# Side-chain swaps in an antibody against an HNH nuclease domain

The surface covered by this antibody Fv combined a cysteine-containing loop, a second short loop and the flank of a helix. It belonged to an HNH nuclease domain-containing protein and presented both greasy and charged side chains.

Target: MAKSRRAKACDISQAVKAKVWERDQHRCIFCGSAVNVMPNAHVVPASDGGMGIEENIITACTRLAENDCHFRFDNGTKEERAAMYAQARAHLKQFYPNLENIEVRYKKYRF

Starting antibody: VH: QVQLKQSGPGLVQPGGSLSITCTVSGFSLTEYNIHWVRQSPGKGLEWLGVIYFFGYKNYNTPFTSRLSINKDNSKSQVFFKMNSLQSNDTAIYYCARFDFFPPFPTDYWGQGTLVTVSA VL: DIQMTQSPVILSVSPGERVSFSCRASQSIRRFLHWYQQRTNGSPRLLIKYASELESGIPSRFSGSGSGTDFTLSINSVESEDIADYYCQQFLTYKLTFGAGTKLELK

Predicted complex (target, then binder):
Amino acid sequence: MAKSRRAKACDISQAVKAKVWERDQHRCIFCGSAVNVMPNAHVVPASDGGMGIEENIITACTRLAENDCHFRFDNGTKEERAAMYAQARAHLKQFYPNLENIEVRYKKYRF
Amino acid sequence: QVQLKQSGPGLVQPGGSLSITCTVSGFSLTEYNIHWVRQSPGKGLEWLGVIYFFGYKNYNTPFTSRLSINKDNSKSQVFFKMNSLQSNDTAIYYCARFDFFPPFPTDYWGQGTLVTVSA
Amino acid sequence: DIQMTQSPVILSVSPGERVSFSCRASQSIRRFLHWYQQRTNGSPRLLIKYASELESGIPSRFSGSGSGTDFTLSINSVESEDIADYYCQQFLTYKLTFGAGTKLELK
């Protein structure tokens, strides 16, 4: 079945995963682990329309890792999520200096 | 300039407790992880644990029952506490900031705190 | 845990000689290895990053090579200021481990 346009925009292509992987040096940006990590964490969540573009995707360790930073980033305490979001934005800004001008949310209607 | 400054040396009796304060400057504890490493004649350099910028902690397995690392971001302080010290815990204890990521991976170490456990 | 084995324990050389320090990991750590220098009464000082990248401010006589399990630090012409202990450290995971070190001394 074909996905909706929103769902497709929020999916992460293999090309984006590859670029994010090399950008992040094969490591979780939060804890530094190089094992049990994936380049598939949305900074603006897909549930909020966060697109699968490199400016919105980071590498984080998975639930197979002791820290499970991807899970904490999505589901941690308010304080943890705020700190991790700020770090993710700072990380991305090193690579995309105009990050604030880049639309990362899917918009159904464009003018 | 990044600095990590540790509280002074300690003399601890067997079974006693150790507390070290690591005060950082030139960066925010909300942005960087702080690691603890000790150096002893018996075991050389030994990683003890980390407190992450977001507050989570990992401890090396032998120390999980007696080590506690906490921080106060507003005071730029990290607190290292270890209980039940014995003679083989005599070591120099370091706090450190390890930057493993591009563009400029590097390290910053505290000056070390000599801790002696007297028999 | 990943064990790091350094050899030899002591290197005794004359000034101007080339020396090599060996570090072996108990499993592949790819290139996630740092080399440190520690002088008497000093904290460890980062020399070589990611097995082969020279840290800023470190003299070019230092170099590193290797990947996987076998790593080498080299000084191509030893100077008296190089008297120190040298350590390797793996950082494949958050749980860091260090080699036991190699002492460099001059004759």

Every structure and binding outcome here is a computed prediction, with no affinity measurement behind it. Antibody residues carry the prefix H: (heavy) or L: (light) and are numbered sequentially along each chain. Unprefixed residues belong to the target. The parent is the best design so far.

## Design 1: H:P102K and H:P103L

In CDR-H3, H:P102 rested against Q25 and H:P103 grazed Q94. When both were swapped, predicted binding fell sharply. No reliable pose emerged. Losing both prolines may have loosened the loop, but neither swap was tested alone.

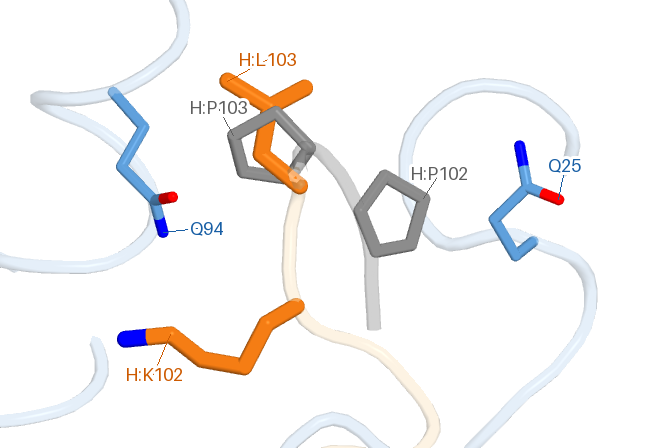
H:P102K and H:P103L laid onto the parent's pose near Q25 and Q94, with old side chains gray, new ones orange and target residues blue. Here and below, any dashes link polar atoms that lie close in one sampled model; the text counts only contacts that most of the models share.

## Design 2: H:Y52L

H:Y52, in CDR-H2, lay against C31 and N67 and hydrogen-bonded to N67. With leucine in place, the design was predicted to outbind the parent, and it became the new parent. Leucine kept the C31 contact, while H:F100 gained one with R27. The hydrogen bond was apparently dispensable, and a compact nonpolar group may have fitted better beside the cysteine.

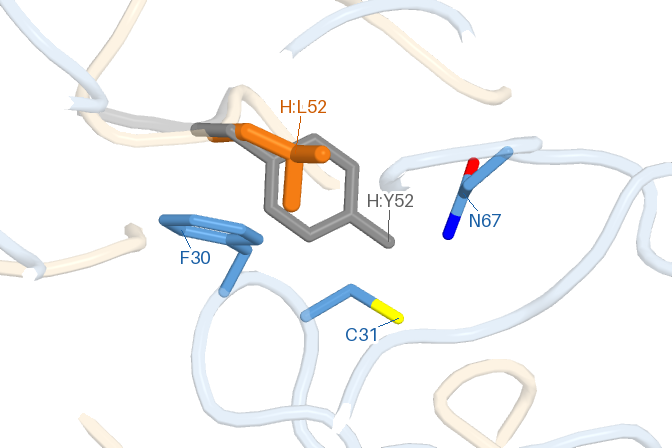
H:Y52L with F30, C31 and N67.

## Design 3: L:F91W

L:F91, in CDR-L3, held R27 through packing and a backbone hydrogen bond. Tryptophan here yielded a far looser binder in the prediction. The complex could not be modelled with confidence, perhaps because the larger ring crowded R27.

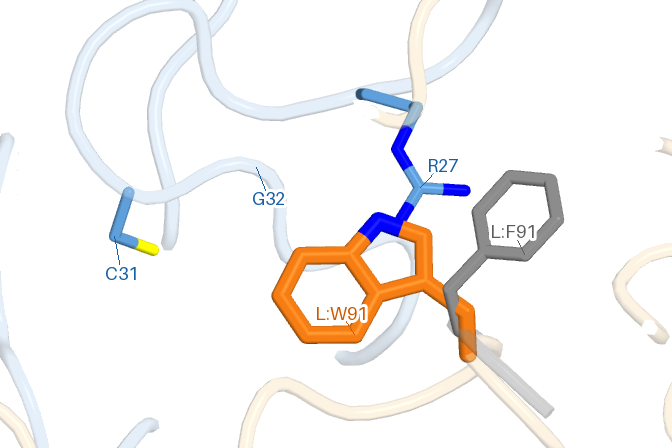
L:F91W with R27, C31 and G32.

## Design 4: L:Y94L

L:Y94, also in CDR-L3, hydrogen-bonded to E66 and leaned on N67. The prediction for leucine: binding far below the parent's. No dependable pose was found. A purely nonpolar side chain may have been a poor neighbour for these polar residues.

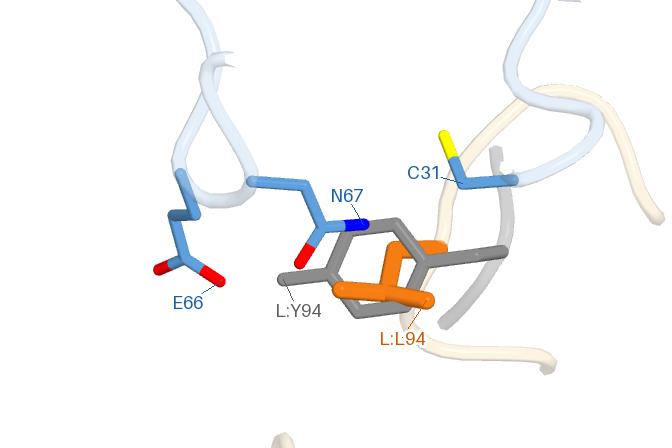
L:Y94L laid onto the parent's pose near C31, E66 and N67.

## Design 5: H:Y56P and L:T93S

H:Y56 touched N67 and R72, hydrogen-bonding to the latter, while L:T93 brushed S33 and V35. Against the target, the two swaps made for a better predicted binder, and both were carried forward. Proline retained contact with R72, and serine formed a hydrogen bond to S33. A stiffer CDR-H2 or the new bond could have helped, though their shares could not be separated.

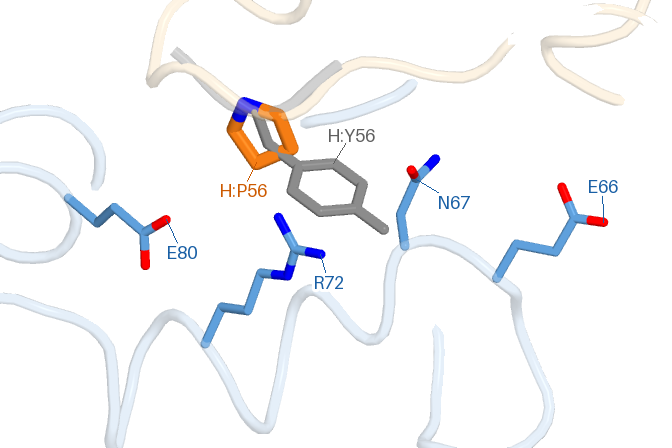
H:Y56P with E66, N67, R72 and E80.

## Design 6: L:Y50R

L:Y50, in CDR-L2, only skimmed Q25 and R27. When arginine replaced it, predicted binding stayed flat, so the parent was retained. Arginine hydrogen-bonded to Q25, but a bond at an exposed edge may be worth little more than the bonds to water it replaces.

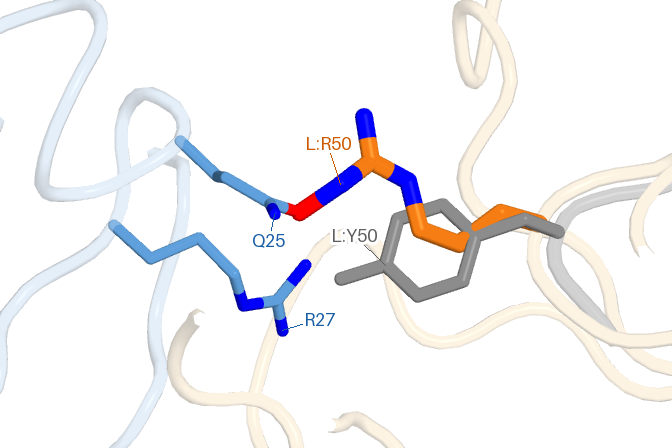
L:Y50R with Q25 and R27.

## Design 7: H:F100Y, H:P102E, L:R30N and L:F91P

H:F100 and L:F91 both lay against R27, H:P102 met Q25, and L:R30 grazed W21, H26 and A34. With all four swaps in place, the design was predicted to fall far short of the parent.

H:Y100 touched R27 and G32 and made a backbone hydrogen bond to Q25. H:E102 left Q25 and only brushed Q94, and L:N30 had no lasting contact. L:P91 kept the backbone bond to R27 but lost the packing. Contacts gained elsewhere, at R27 and E66, evidently did not compensate, and no single swap could be blamed.

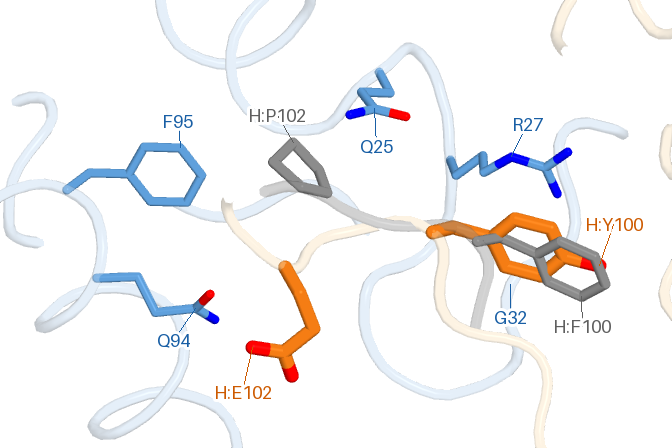
H:F100Y and H:P102E with Q25, R27, G32, Q94 and F95.

## Design 8: H:F101W

H:F101, in CDR-H3, sat against R27 and I29. Tryptophan yielded a binder predicted to be equivalent to the parent, and was not kept. Its ring covered C28, I29 and G32 but left R27, apparently trading one contact for others.

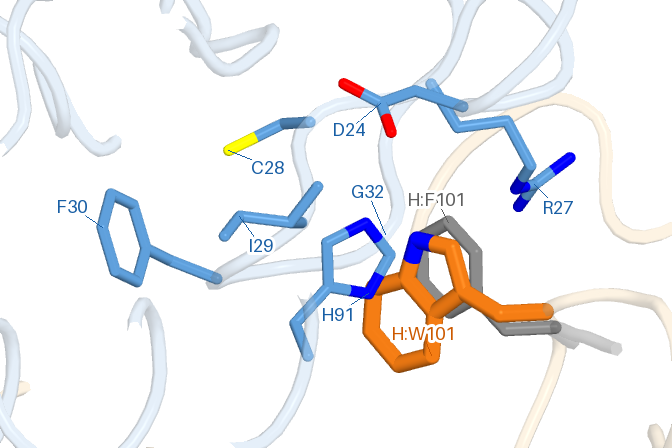
H:F101W with R27, C28, I29, G32 and neighbouring residues.

## Design 9: L:F32Y

L:F32, in CDR-L1, rested against A34. The computed result for tyrosine: binding level with the parent, which stayed. Tyrosine kept A34, reached R27 and hydrogen-bonded to the Q25 backbone, and H:F100 gained a backbone bond to R27. The loss of the bond between L:S93 and S33 may have partly offset these gains.

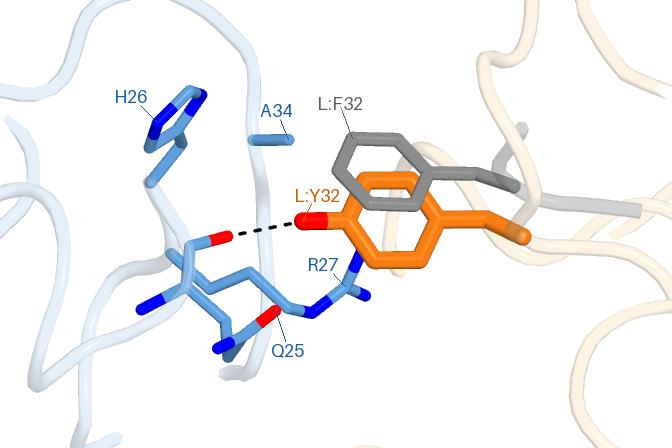
L:F32Y with Q25, H26, R27 and A34.

## Design 10: L:L92A

L:L92 touched V35 and formed a backbone-to-backbone hydrogen bond with A34. Alanine made for an essentially unchanged predicted binder and was not adopted. The V35 contact disappeared but the A34 bond survived, suggesting that this position worked mainly through its backbone.

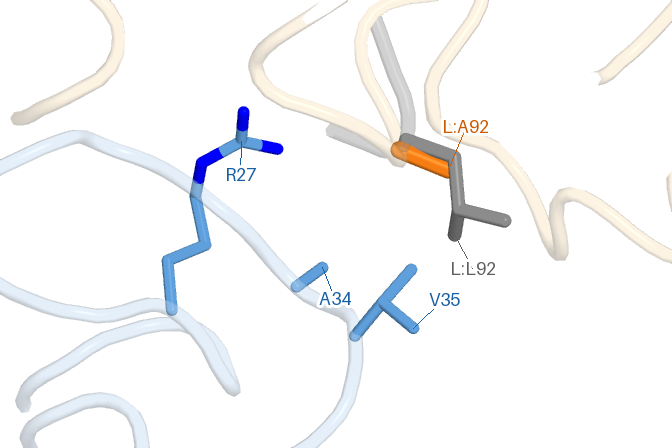
L:L92A with R27, A34 and V35.

## Design 11: H:F101V and L:F32R

H:F101 contacted R27 and I29, and L:F32 contacted A34. When both were swapped, predicted binding dropped steeply. Valine held only I29. Arginine kept A34 and bonded to the Q25 backbone, but brought its positive charge close to R27, and L:F91 lost its hydrogen bond to that residue. Charge repulsion was a plausible cause, although the arginine was not tested alone.

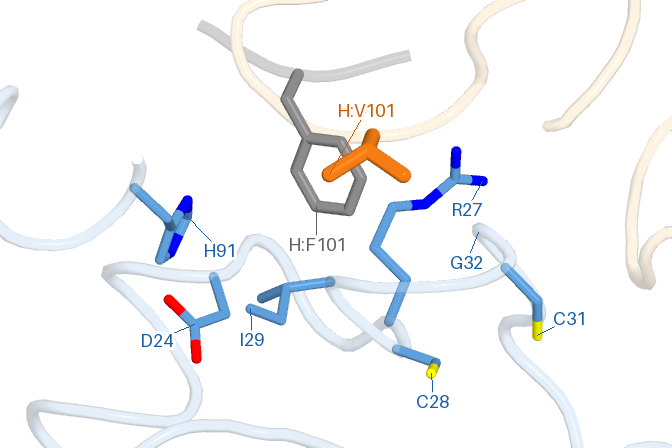
H:F101V with R27, I29 and neighbouring residues.

## Design 12: H:F53R and L:L92I

H:F53, in CDR-H2, nestled among F30, A83, M84 and Q87, while L:L92 engaged A34 and V35. With both swaps in place, the design was predicted to underperform the parent by a wide margin. Its pose was too uncertain to interpret. Burying a charge in a largely hydrophobic patch is usually costly, but branched isoleucine could also have disturbed the backbone bond to A34.

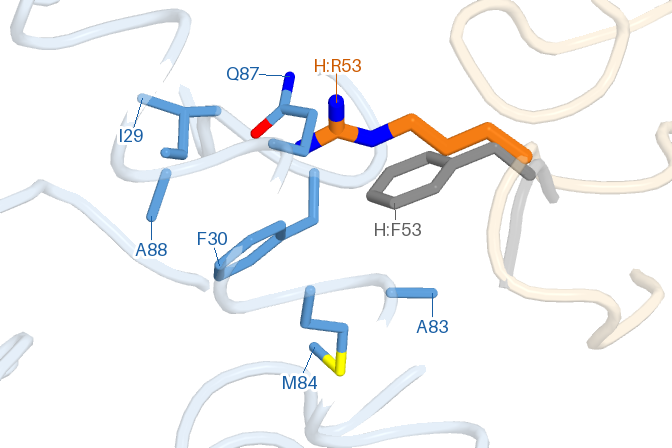
H:F53R laid onto the parent's pose near F30, A83, M84 and Q87.

## Design 13: H:L52H and H:F53W

H:L52 now lay against C31 and N67, beside H:F53 in its patch around F30 and M84. The two swaps yielded a much looser binder in the model, with no trustworthy pose. Histidine added polarity and tryptophan added bulk, and either might have spoiled a close fit.

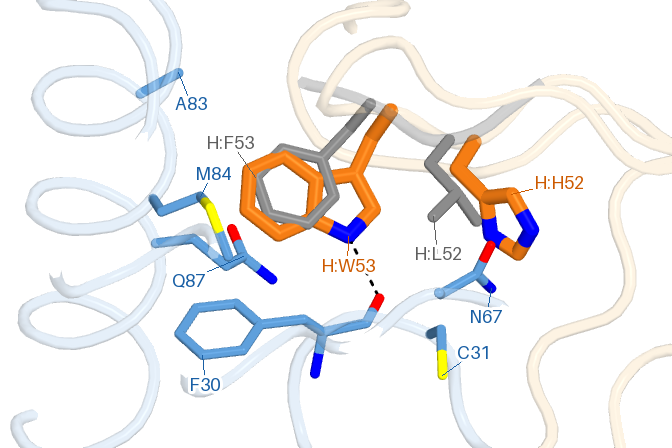
H:L52H and H:F53W with F30, C31, N67, A83, M84 and Q87.

## Design 14: H:F101A

This swap removed the ring that met R27 and I29. The prediction for alanine: binding flat, leaving the parent in place. Alanine scarcely reached I29, but H:F100 gained a backbone bond to R27, H:P102 met D24 and H:F104 met Q25. The loop seemed able to resettle and compensate.

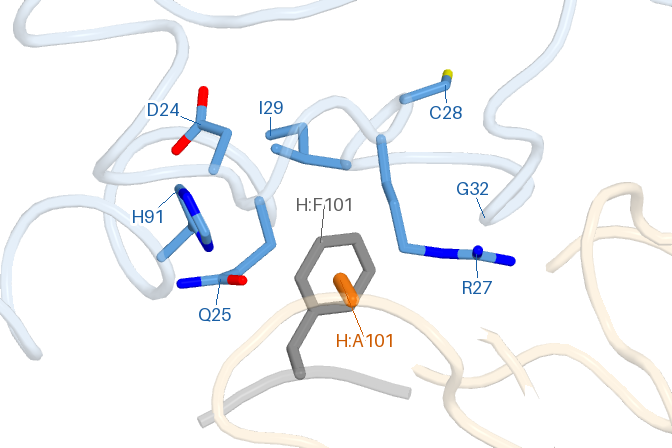
H:F101A with D24, Q25, R27, I29 and neighbouring residues.

## Design 15: L:Y94N

L:Y94 still hydrogen-bonded to E66 and leaned on N67. Asparagine made for a better predicted binder, which became the parent. It touched C31, S33 and N67 only lightly, and L:S93 lost its bond to S33, but H:N58 now lay against E66 and hydrogen-bonded to it.

Leucine had also removed the tyrosine's hydroxyl, in an earlier parent, so that loss alone was unlikely to explain design 4. A small polar residue may have made room for H:N58 while still suiting the polar surroundings.

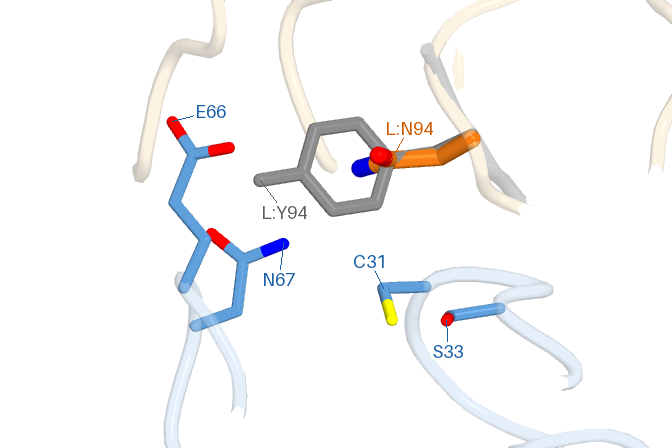
L:Y94N with C31, S33, E66 and N67.

## Design 16: H:E31S, H:F98M, H:P103F and L:R30E

H:E31 grazed Q87, H:F98 had no lasting target contact, H:P103 rested against Q94, and L:R30 hydrogen-bonded to the A34 backbone. When all four were swapped, predicted binding rose, and the set was kept.

H:F103 reached F95, and L:K95 gained a salt bridge with E66. H:S31 still grazed Q87, H:M98 remained out of contact, and L:E30 only brushed H26. The aromatic pairing and the salt bridge were plausible contributors, but no swap was isolated.

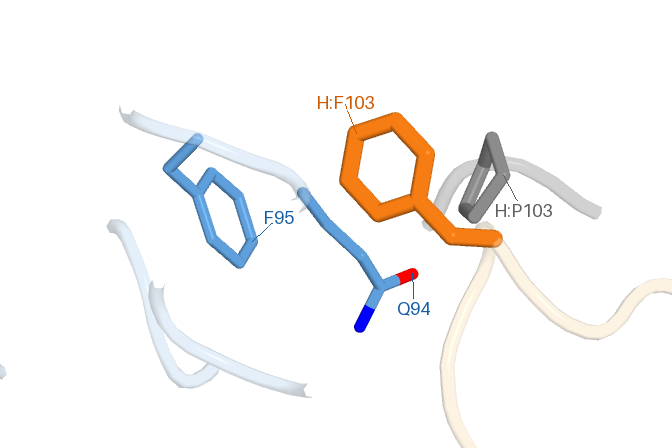
H:P103F with Q94 and F95.

## The final antibody and what the target favors

Design 16 was the best overall, with a confidently modelled interface and far better predicted binding than the start. It carried H:E31S, H:Y52L, H:Y56P, H:F98M, H:P103F, L:R30E, L:T93S and L:Y94N.

Final antibody: VH: QVQLKQSGPGLVQPGGSLSITCTVSGFSLTSYNIHWVRQSPGKGLEWLGVILFFGPKNYNTPFTSRLSINKDNSKSQVFFKMNSLQSNDTAIYYCARMDFFPFFPTDYWGQGTLVTVSA VL: DIQMTQSPVILSVSPGERVSFSCRASQSIERFLHWYQQRTNGSPRLLIKYASELESGIPSRFSGSGSGTDFTLSINSVESEDIADYYCQQFLSNKLTFGAGTKLELK

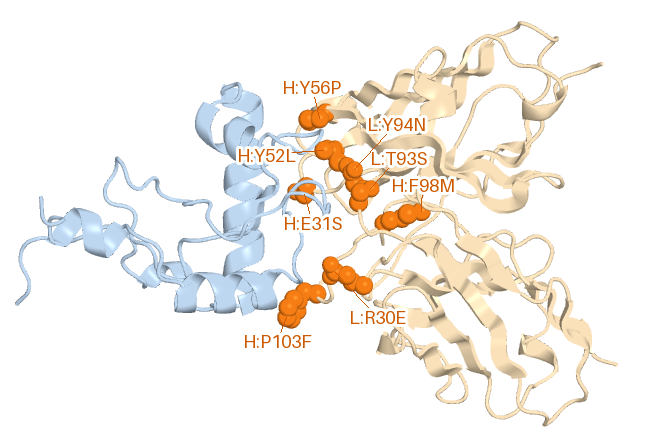
The whole final complex, with the target pale blue, the antibody pale orange and side chains that differ from the start as orange spheres.

The predictions favored nonpolar cover for the hydrophobic surface: leucine at H:52 against C31, and phenylalanines at H:53 and H:54 over F30 and M84. The best design also placed phenylalanine at H:103 against F95 and proline at H:56 against R72, though both arrived with other swaps.

Along the cysteine-containing loop, they favored phenylalanine at L:91 against R27, with backbone hydrogen bonds from L:91 to R27 and from L:92 to A34. Near E66 they favored a small polar residue at L:94, leaving H:N58 and L:K95 to engage the carboxylate. H:101 tolerated both larger and smaller side chains, and extra hydrogen bonds to Q25 brought no predicted gain.

The clearest swaps to avoid were tryptophan at L:91 and leucine at L:94. On evidence from combined swaps only, the predictions also argued against positive charge at L:32 beside R27, charge or extra bulk at H:53, and charged replacements for H:P102.